Target, a DUF2508 family protein from an unclassified Lachnospiraceae bacterium: MIFSSRGKKEQALPCFQNDVRAELTELKQRMNEAYARLDYTTDPMLIDSCIYEINATSLRYEYLLGQLKKL
Starting binder, a nanobody: DVQLVESGGGLVQAGGSLRLSCAASGFISRVLYMYWGRQAPGKGREWVSGIKVSSGKTAYASSVKGRFTISRDNAKNTLYLQMNNLKPEDTALYYCVKLALRLDEDGDDEIPYFYWGQGTQVTVSS

Predicted structure:
Amino acid sequence: MIFSSRGKKEQALPCFQNDVRAELTELKQRMNEAYARLDYTTDPMLIDSCIYEINATSLRYEYLLGQLKKL
Amino acid sequence: DVQLVESGGGLVQAGGSLRLSCAASGFISRVLYMYWGRQAPGKGREWVSGIKVSSGKTAYASSVKGRFTISRDNAKNTLYLQMNNLKPEDTALYYCVKLALRLDEDGDDEIPYFYWGQGTQVTVSS
Repeated sequence: MIFSSRGKKEQALPCFQNDVRAELTELKQRMNEAYARLDYTTDPMLIDSCIYEINATSLRYEYLLGQLKKL
Repeated sequence: DVQLVESGGGLVQAGGSLRLSCAASGFISRVLYMYWGRQAPGKGREWVSGIKVSSGKTAYASSVKGRFTISRDNAKNTLYLQMNNLKPEDTALYYCVKLALRLDEDGDDEIPYFYWGQGTQVTVSS
């Protein structure tokens, strides 16, 4: 049985993983929104802003994904 | 790892034309956005023109609109930049960039990844 009197505390580890997965989902949404803006953004500075946002967000996404896979 | 390789740069007189190409050293799946940037001596990088793959829409910096044309070869995702009526202020190192979705090492997740070229020099003499 995975639930013994001591085993109940192990459920806290899945809650931590869920918090990281929620942030990963939010980062994907941010990247998708920035990618969508490229359809109607024509100012070079705003294009650069979109590109930098995607790049920065993808680095954080990769970092957190790596942290999750260590567990 | 895959590298982007630009070609077609060189020395040209003002008013002249050049055609830049950007090829990958290998296959890149799931390309989402492709663009040309440039860097003039002593200046920062400047976005010049891009193509959003999902919509096919193109965009240009105001400084090059009407003179430069970005295009692609759909089969290989080769990127081109036709540069007409070149001016001395167009002198720069021109580089191509591709944003793609790349599988992580485990093959479980797609991660956005930027592929960068080393650049090709364009020098426009007056």

The binding effects described here come from computation, not from experiment, and so do the structures. Residues are numbered sequentially along each chain shown, not by an antibody scheme.

The target site is mostly helical, running from L24 to D39 and from P44 to L68, with T41 and T42 in the loop between. It mixes greasy side chains (L24, M31, L38, I47, I51, I54, L65) with charged ones (K28, D39, D48, E62, and K69 at the edge). In the starting pose, binder CDR1 residues L32, Y33 and Y35 meet target Y35, L38 and I51. Framework W47 covers target P44, I47 and D48, while CDR2 K52 pairs with target D39. The long CDR3 places acidic D104, D106 and D109 near target K69, and I111, P112 and F114 against the helices.

Trial 1 combines K57E in CDR2 with D109E in CDR3. In the starting binder, K57 lies against target D39, and D109 touches target L65 and forms a salt bridge with K69. The double substitution is likely a poorer binder than the working design, by prediction, so neither change is kept. E57 nearly loses D39, while E109 moves its salt bridge to target K28. A likely factor is charge: glutamate at 57 puts a negative group near the acidic D39, where lysine was favorable.

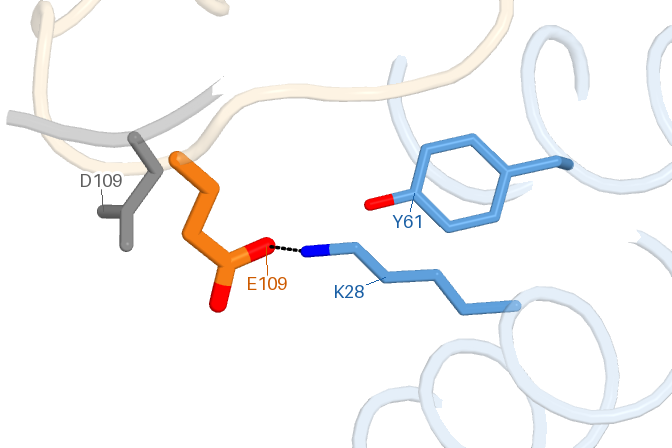
D109E in the binder, with the old side chain gray, the new one orange and target residues K28 and Y61 blue. These views use one predicted model apiece and draw its polar contacts as dashes; the discussion ignores those that don't recur across predictions.

Trial 2 combines S54K in CDR2 with D106E and I111L in CDR3. S54 hydrogen-bonds to target Y35, D106 forms a salt bridge with target K69, and I111 sits against target Y61 and E62. Taken together, the three substitutions appear to disfavor binding in the model, and the working design stays as it was. The binder shifts on the target; K54 and E106 have no steady partner, and L111 rests on target K28 and Y61. Neighboring E105 takes over the salt bridge to K69, but K52 loses its contacts with target Y35. The shift blurs the role of each change.

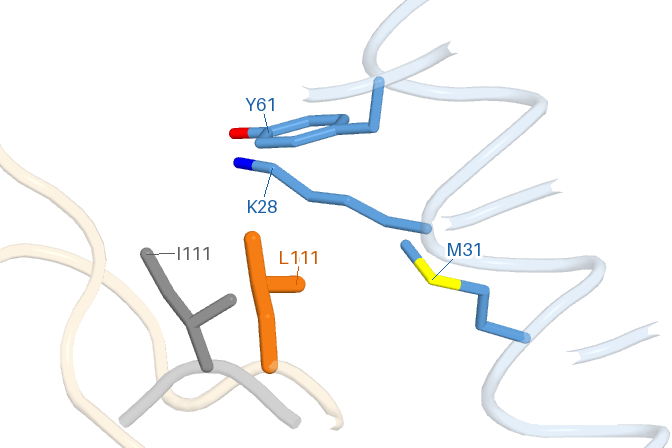
I111L in the binder, shown with target residues K28, M31 and Y61.

Trial 3 combines D104I, P112S and F114H, all in CDR3. D104 forms a salt bridge with target K69, P112 fits against target M31 and S58, and F114 covers target I51, I54 and N55. Here is what the trio is predicted to do to this binder: it lowers affinity, and nothing is carried forward. I104 now rests on target Y61 and L65, S112 hydrogen-bonds to S58, and H114 keeps only N55. The probable cost is a lost charge pair together with less greasy surface facing M31, I51 and I54.

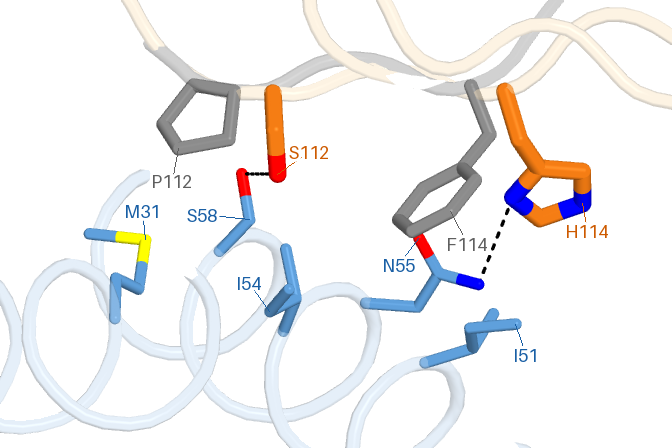
P112S and F114H in the binder, shown with target residues M31, I51, I54, N55 and S58.

Trial 4 combines D106L with P112L, again in CDR3. D106 still has its salt bridge to target K69, and P112 still touches target M31 and S58. The pair is likely a better binder than the working design, by prediction, and both substitutions are carried forward. L106 lies along target L65 and the K69 side chain. L112 reaches target M31, Y35 and I54, and its backbone hydrogen-bonds to S58. The added greasy contact plausibly outweighs the lost salt bridge, though the trial cannot divide the credit between the two leucines.

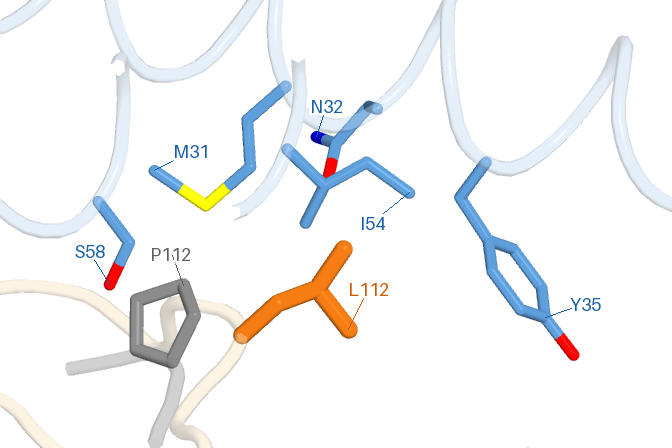
P112L in the binder, shown with target residues M31, N32, Y35, I54 and S58.

Trial 5 combines D108S with F114K in CDR3. In the working design D108 forms a salt bridge with target R21, and F114 touches target I54 and N55. Taken together, the substitutions appear, in the prediction, to disfavor binding, and both are dropped. S108 finds no steady partner, and K114 makes only slight contact with N55. L112 also loses its backbone hydrogen bond to S58. The likely reason is that a charge pair disappears while a charged lysine replaces an aromatic ring beside greasy I54.

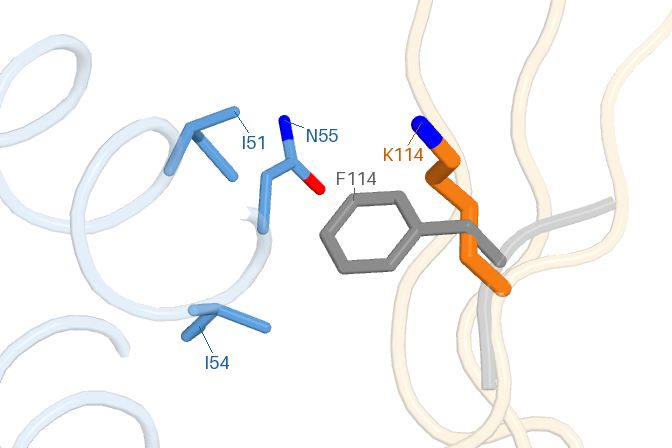
F114K in the binder, shown with target residues I51, I54 and N55.

Trial 6 makes one substitution, F114P, at the same CDR3 position, where the phenylalanine touches target I54 and N55. Here is what F114P is predicted to do to this binder: it raises affinity, and it joins the working design. P114 gives up I54 and N55 and rests on target S58 instead. Nearby, D104 gains a salt bridge with target K28, and E105 comes to lie on L65. Because the change stands alone, the predicted gain belongs to it, but the local contacts do not fully explain why a smaller side chain does better.

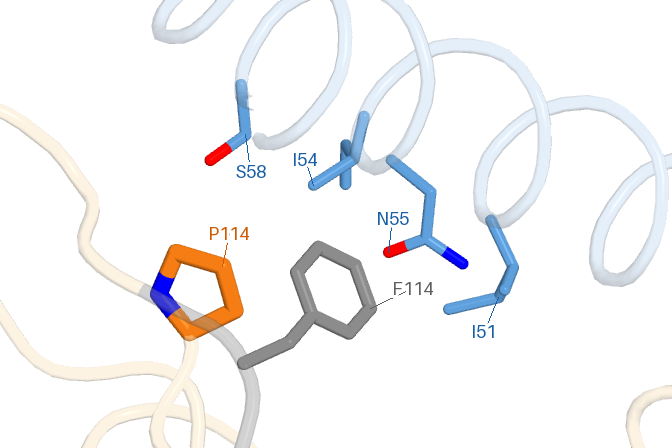
F114P in the binder, shown with target residues I51, I54, N55 and S58.

Trial 7 combines K52L in CDR2 with D104I in CDR3. K52 touches target D39 and hydrogen-bonds to its backbone; D104 has a salt bridge with target K28 and a hydrogen bond to Y61. The pair is likely a far poorer binder than the working design, by prediction, and is not kept. L52 sits on target Y35 and D39, and I104 on Y61 and L65. Both substitutions remove a charge that has an opposite charge close by, which probably accounts for much of the loss.

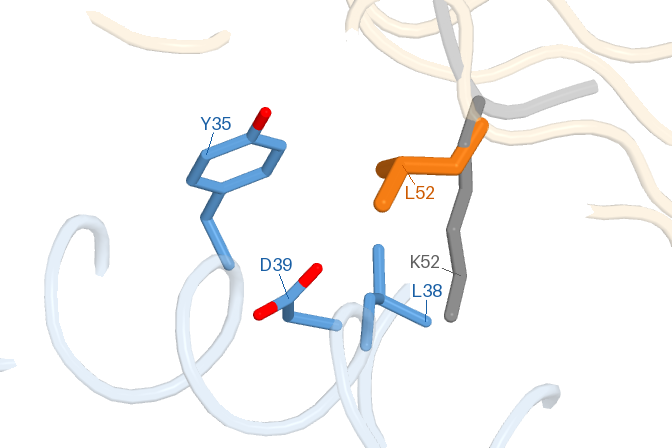
K52L in the binder, shown with target residues Y35, L38 and D39.

Trial 8 combines Y35H in CDR1 with D108S and I111V in CDR3. Binder Y35 lies on target I51 and hydrogen-bonds to N55, D108 forms a salt bridge with target K28, and I111 touches K28 and Y61. Taken together, the substitutions appear to be binding-neutral in the model, and the working design is unchanged. H35 keeps I51 but not the hydrogen bond, S108 has no steady partner, and V111 touches target K28, M31 and Y61. Valine is only slightly smaller than isoleucine, so that swap is probably mild; the contacts do not show what offsets the lost polar links.

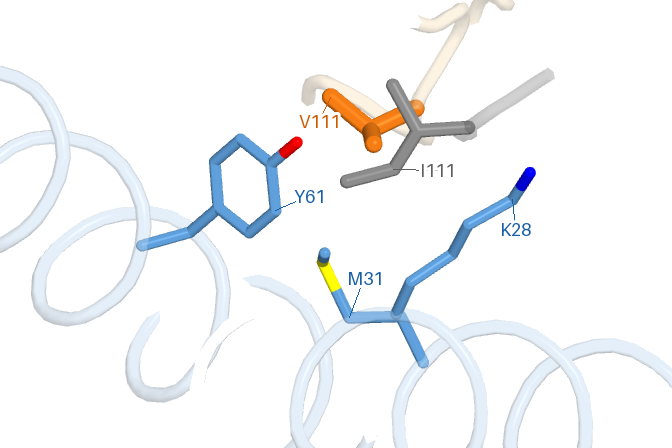
I111V in the binder, shown with target residues K28, M31 and Y61.

Trial 9 combines A59L in CDR2 with L103Y and E105P in CDR3. A59 only grazes target I47, L103 has no steady contact, and E105 touches target L65 and forms a salt bridge with K69. Here is what the three are predicted to do to this binder: they raise affinity, and all are carried forward. L59 now covers target T42 and I47, while Y103 and P105 touch nothing steadily. D109 gains a salt bridge with target K28. The larger greasy side chain at 59 is a plausible contributor, but the trial does not separate it from its companions.

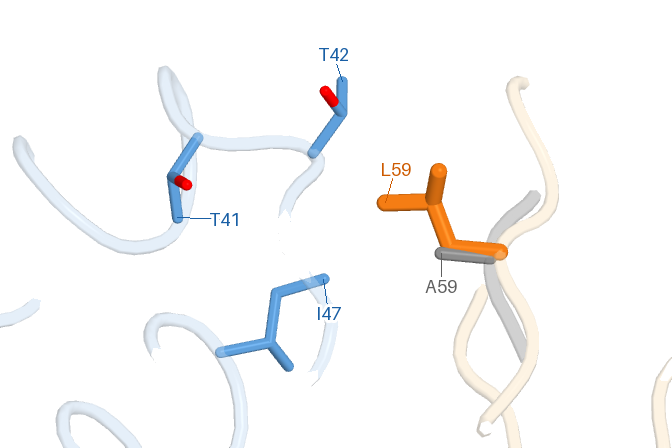
A59L in the binder, shown with target residues T41, T42 and I47.

Trial 10 combines R102K with D104V in CDR3. R102 has no steady target contact; D104 has a salt bridge with target K28 and a hydrogen bond to Y61. The pair is likely a far poorer binder than the working design, by prediction, and neither change is kept. K102 still touches nothing, and V104 retains only Y61. W47 also loses its contacts with target D48. The missing negative charge opposite K28 is the likeliest local cause.

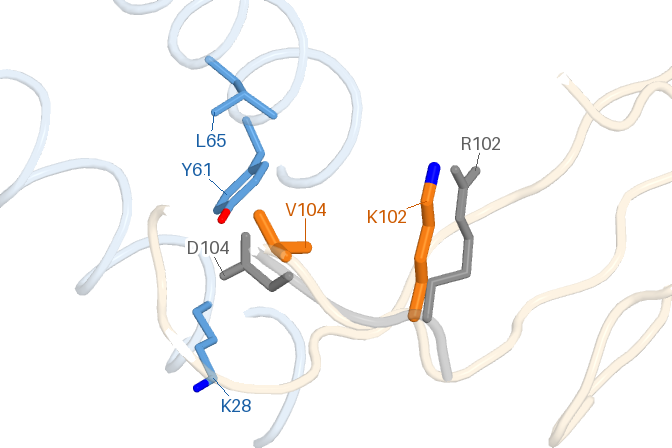
R102K and D104V in the binder, shown with target residues K28, Y61 and L65.

Trial 11 combines L32R in CDR1, L59I in CDR2 and L106I in CDR3. L32 lies on target Y35, L59 on target T42 and I47, and L106 on target L24. Taken together, these substitutions appear, in the prediction, to disfavor binding strongly, and the working design stands. R32 still meets Y35, I59 only skims T41 and I47, and I106 trades L24 for L65. Weaker greasy contact at 59 may contribute, but the trial cannot assign the loss to one position.

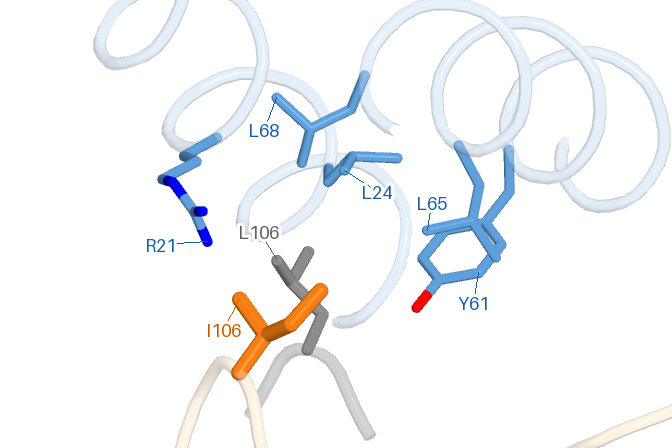
L106I in the binder, shown with target residues R21, L24, Y61, L65 and L68.

Trial 12 combines L32A in CDR1 with D109R and Y113L in CDR3. L32 touches target Y35, D109 forms a salt bridge with target K28, and Y113 lies on target E62. Here is what the trio is predicted to do to this binder: it lowers affinity by a large margin, and nothing is kept. A32 still reaches Y35, R109 has no steady partner, and L113 moves to S58. Reversing the charge at 109, near the positive K28, is a likely part of the problem.

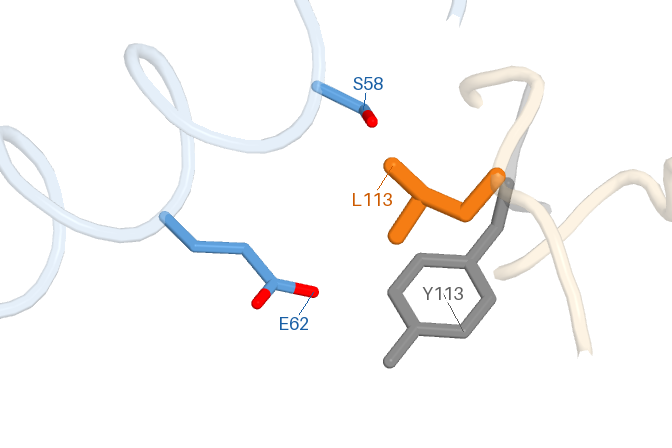
Y113L in the binder, shown with target residues S58 and E62.

Trial 13 combines Y35R in CDR1 with K57I in CDR2. Binder Y35 lies on target I51 and hydrogen-bonds to N55; K57 just grazes target T42. The pair is likely a poorer binder than the working design, by prediction, and both changes are dropped. R35 forms a salt bridge with target D48 and a hydrogen bond to Y52, whereas I57 touches nothing steadily. W47 loses its contact with I47 and its backbone hydrogen bond to D48. The new charge pair probably does not repay the lost aromatic contact and the disturbance around W47.

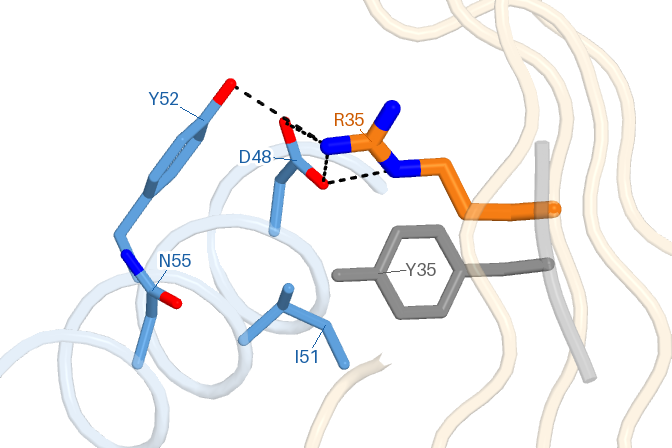
Y35R in the binder, shown with target residues D48, I51, Y52 and N55.

Trial 14 combines L59R in CDR2 with L106V in CDR3. L59 covers target T42 and I47, and L106 lies on target L24. Taken together, the two appear, in the model, to disfavor binding strongly, and the working design is retained. R59 hydrogen-bonds to the backbone of T41 and still touches I47; V106 shifts to L65 and L68. D104 also loses some contact with K28, and L112 loses M31. Each new side chain finds partners of its own, so the contacts explain the size of the loss only in part.

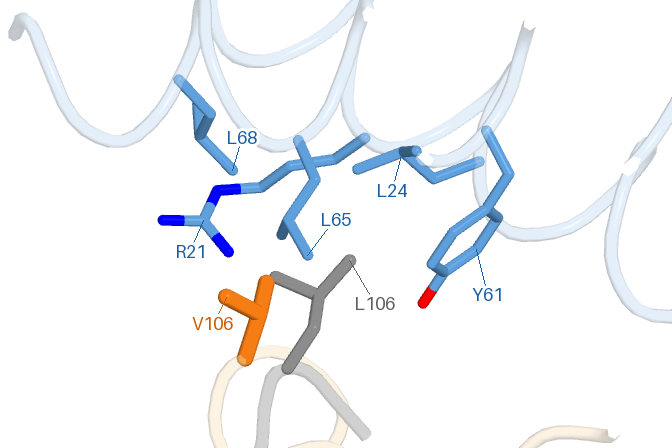
L106V in the binder, shown with target residues R21, L24, Y61, L65 and L68.

Trial 15 combines K52R in CDR2 with D109K in CDR3. K52 lies on target D39, and D109 forms a salt bridge with target K28. Here is what the pair is predicted to do to this binder: it lowers affinity, and neither substitution is carried forward. R52 hydrogen-bonds to the backbone of L38, D39 and T41, yet K109 has no steady partner. Placing a positive charge near K28 is the likelier fault, since R52 keeps its own charge and gains polar contacts.

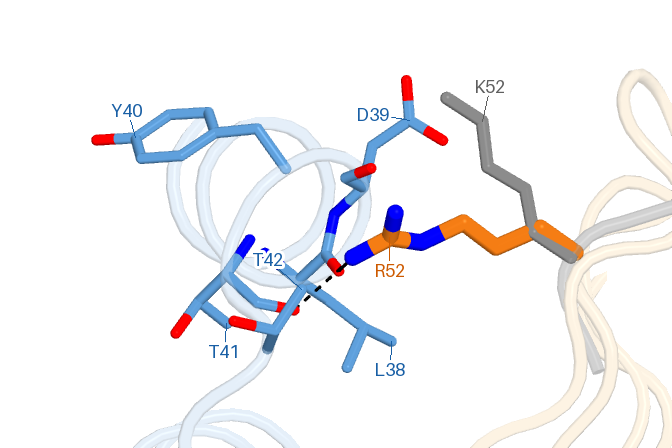
K52R in the binder, shown with target residues L38, D39, Y40, T41 and T42.

Trial 16 makes one substitution, D104F, in CDR3, where D104 has its salt bridge with target K28 and hydrogen bond to Y61. D104F is likely a poorer binder than the working design, by prediction, and is not kept. F104 rests on target Y61 and L65, and L106 leaves L24 for K69. With no other change involved, the loss belongs to this position: greasy contact appears not to replace the negative charge facing K28.

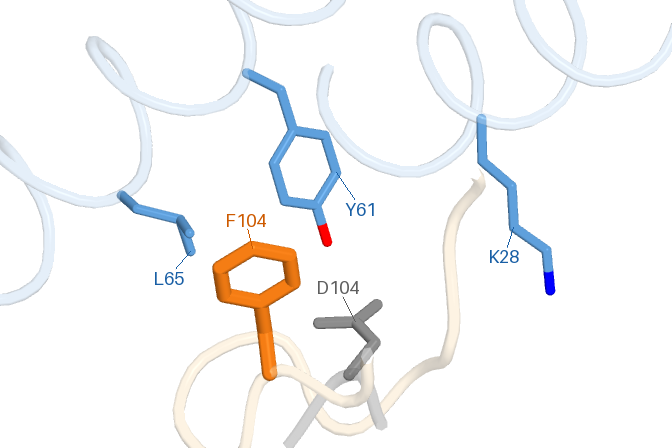
D104F in the binder, shown with target residues K28, Y61 and L65.

The overall best is therefore the working design from trial 9, carrying A59L, L103Y, E105P, D106L, P112L and F114P. It is predicted to bind far better than the starting nanobody.

Best design: DVQLVESGGGLVQAGGSLRLSCAASGFISRVLYMYWGRQAPGKGREWVSGIKVSSGKTLYASSVKGRFTISRDNAKNTLYLQMNNLKPEDTALYYCVKLALRYDPLGDDEILYPYWGQGTQVTVSS

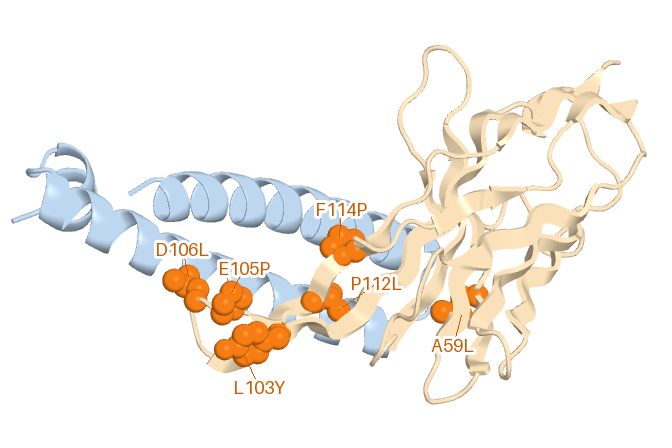
The whole complex, with the target pale blue, the binder pale orange and the side chains that differ from the start as orange spheres.

What the predictions favor is a greasy surface framed by well-placed charge. The clearest position is 104, which wants an acid facing target K28 and Y61: isoleucine, valine and phenylalanine all fare worse there, the last on its own. Position 109 also seems to want aspartate, since glutamate, arginine and lysine each appear in losing combinations. At 52, a positive charge suits target D39; leucine coincides with a large loss, and arginine remains unresolved.

Leucine is favored at 59, against T42 and I47, at 106, near L24, and at 112, across M31, Y35 and I54. The evidence comes from combinations, but no alternative tried later at 59 or 106 does better. At 114, proline is favored on its own, while histidine and lysine appear only in losing sets. W47 anchors the P44 to I51 stretch, and binder Y35 serves I51 and N55, with histidine possibly tolerated and arginine doubtful. Position 111 suits a greasy side chain, and valine may do as well as isoleucine.

The things to avoid are removing the acid opposite K28, placing positive charge at 109, and counting a new contact as a gain when it costs an established one.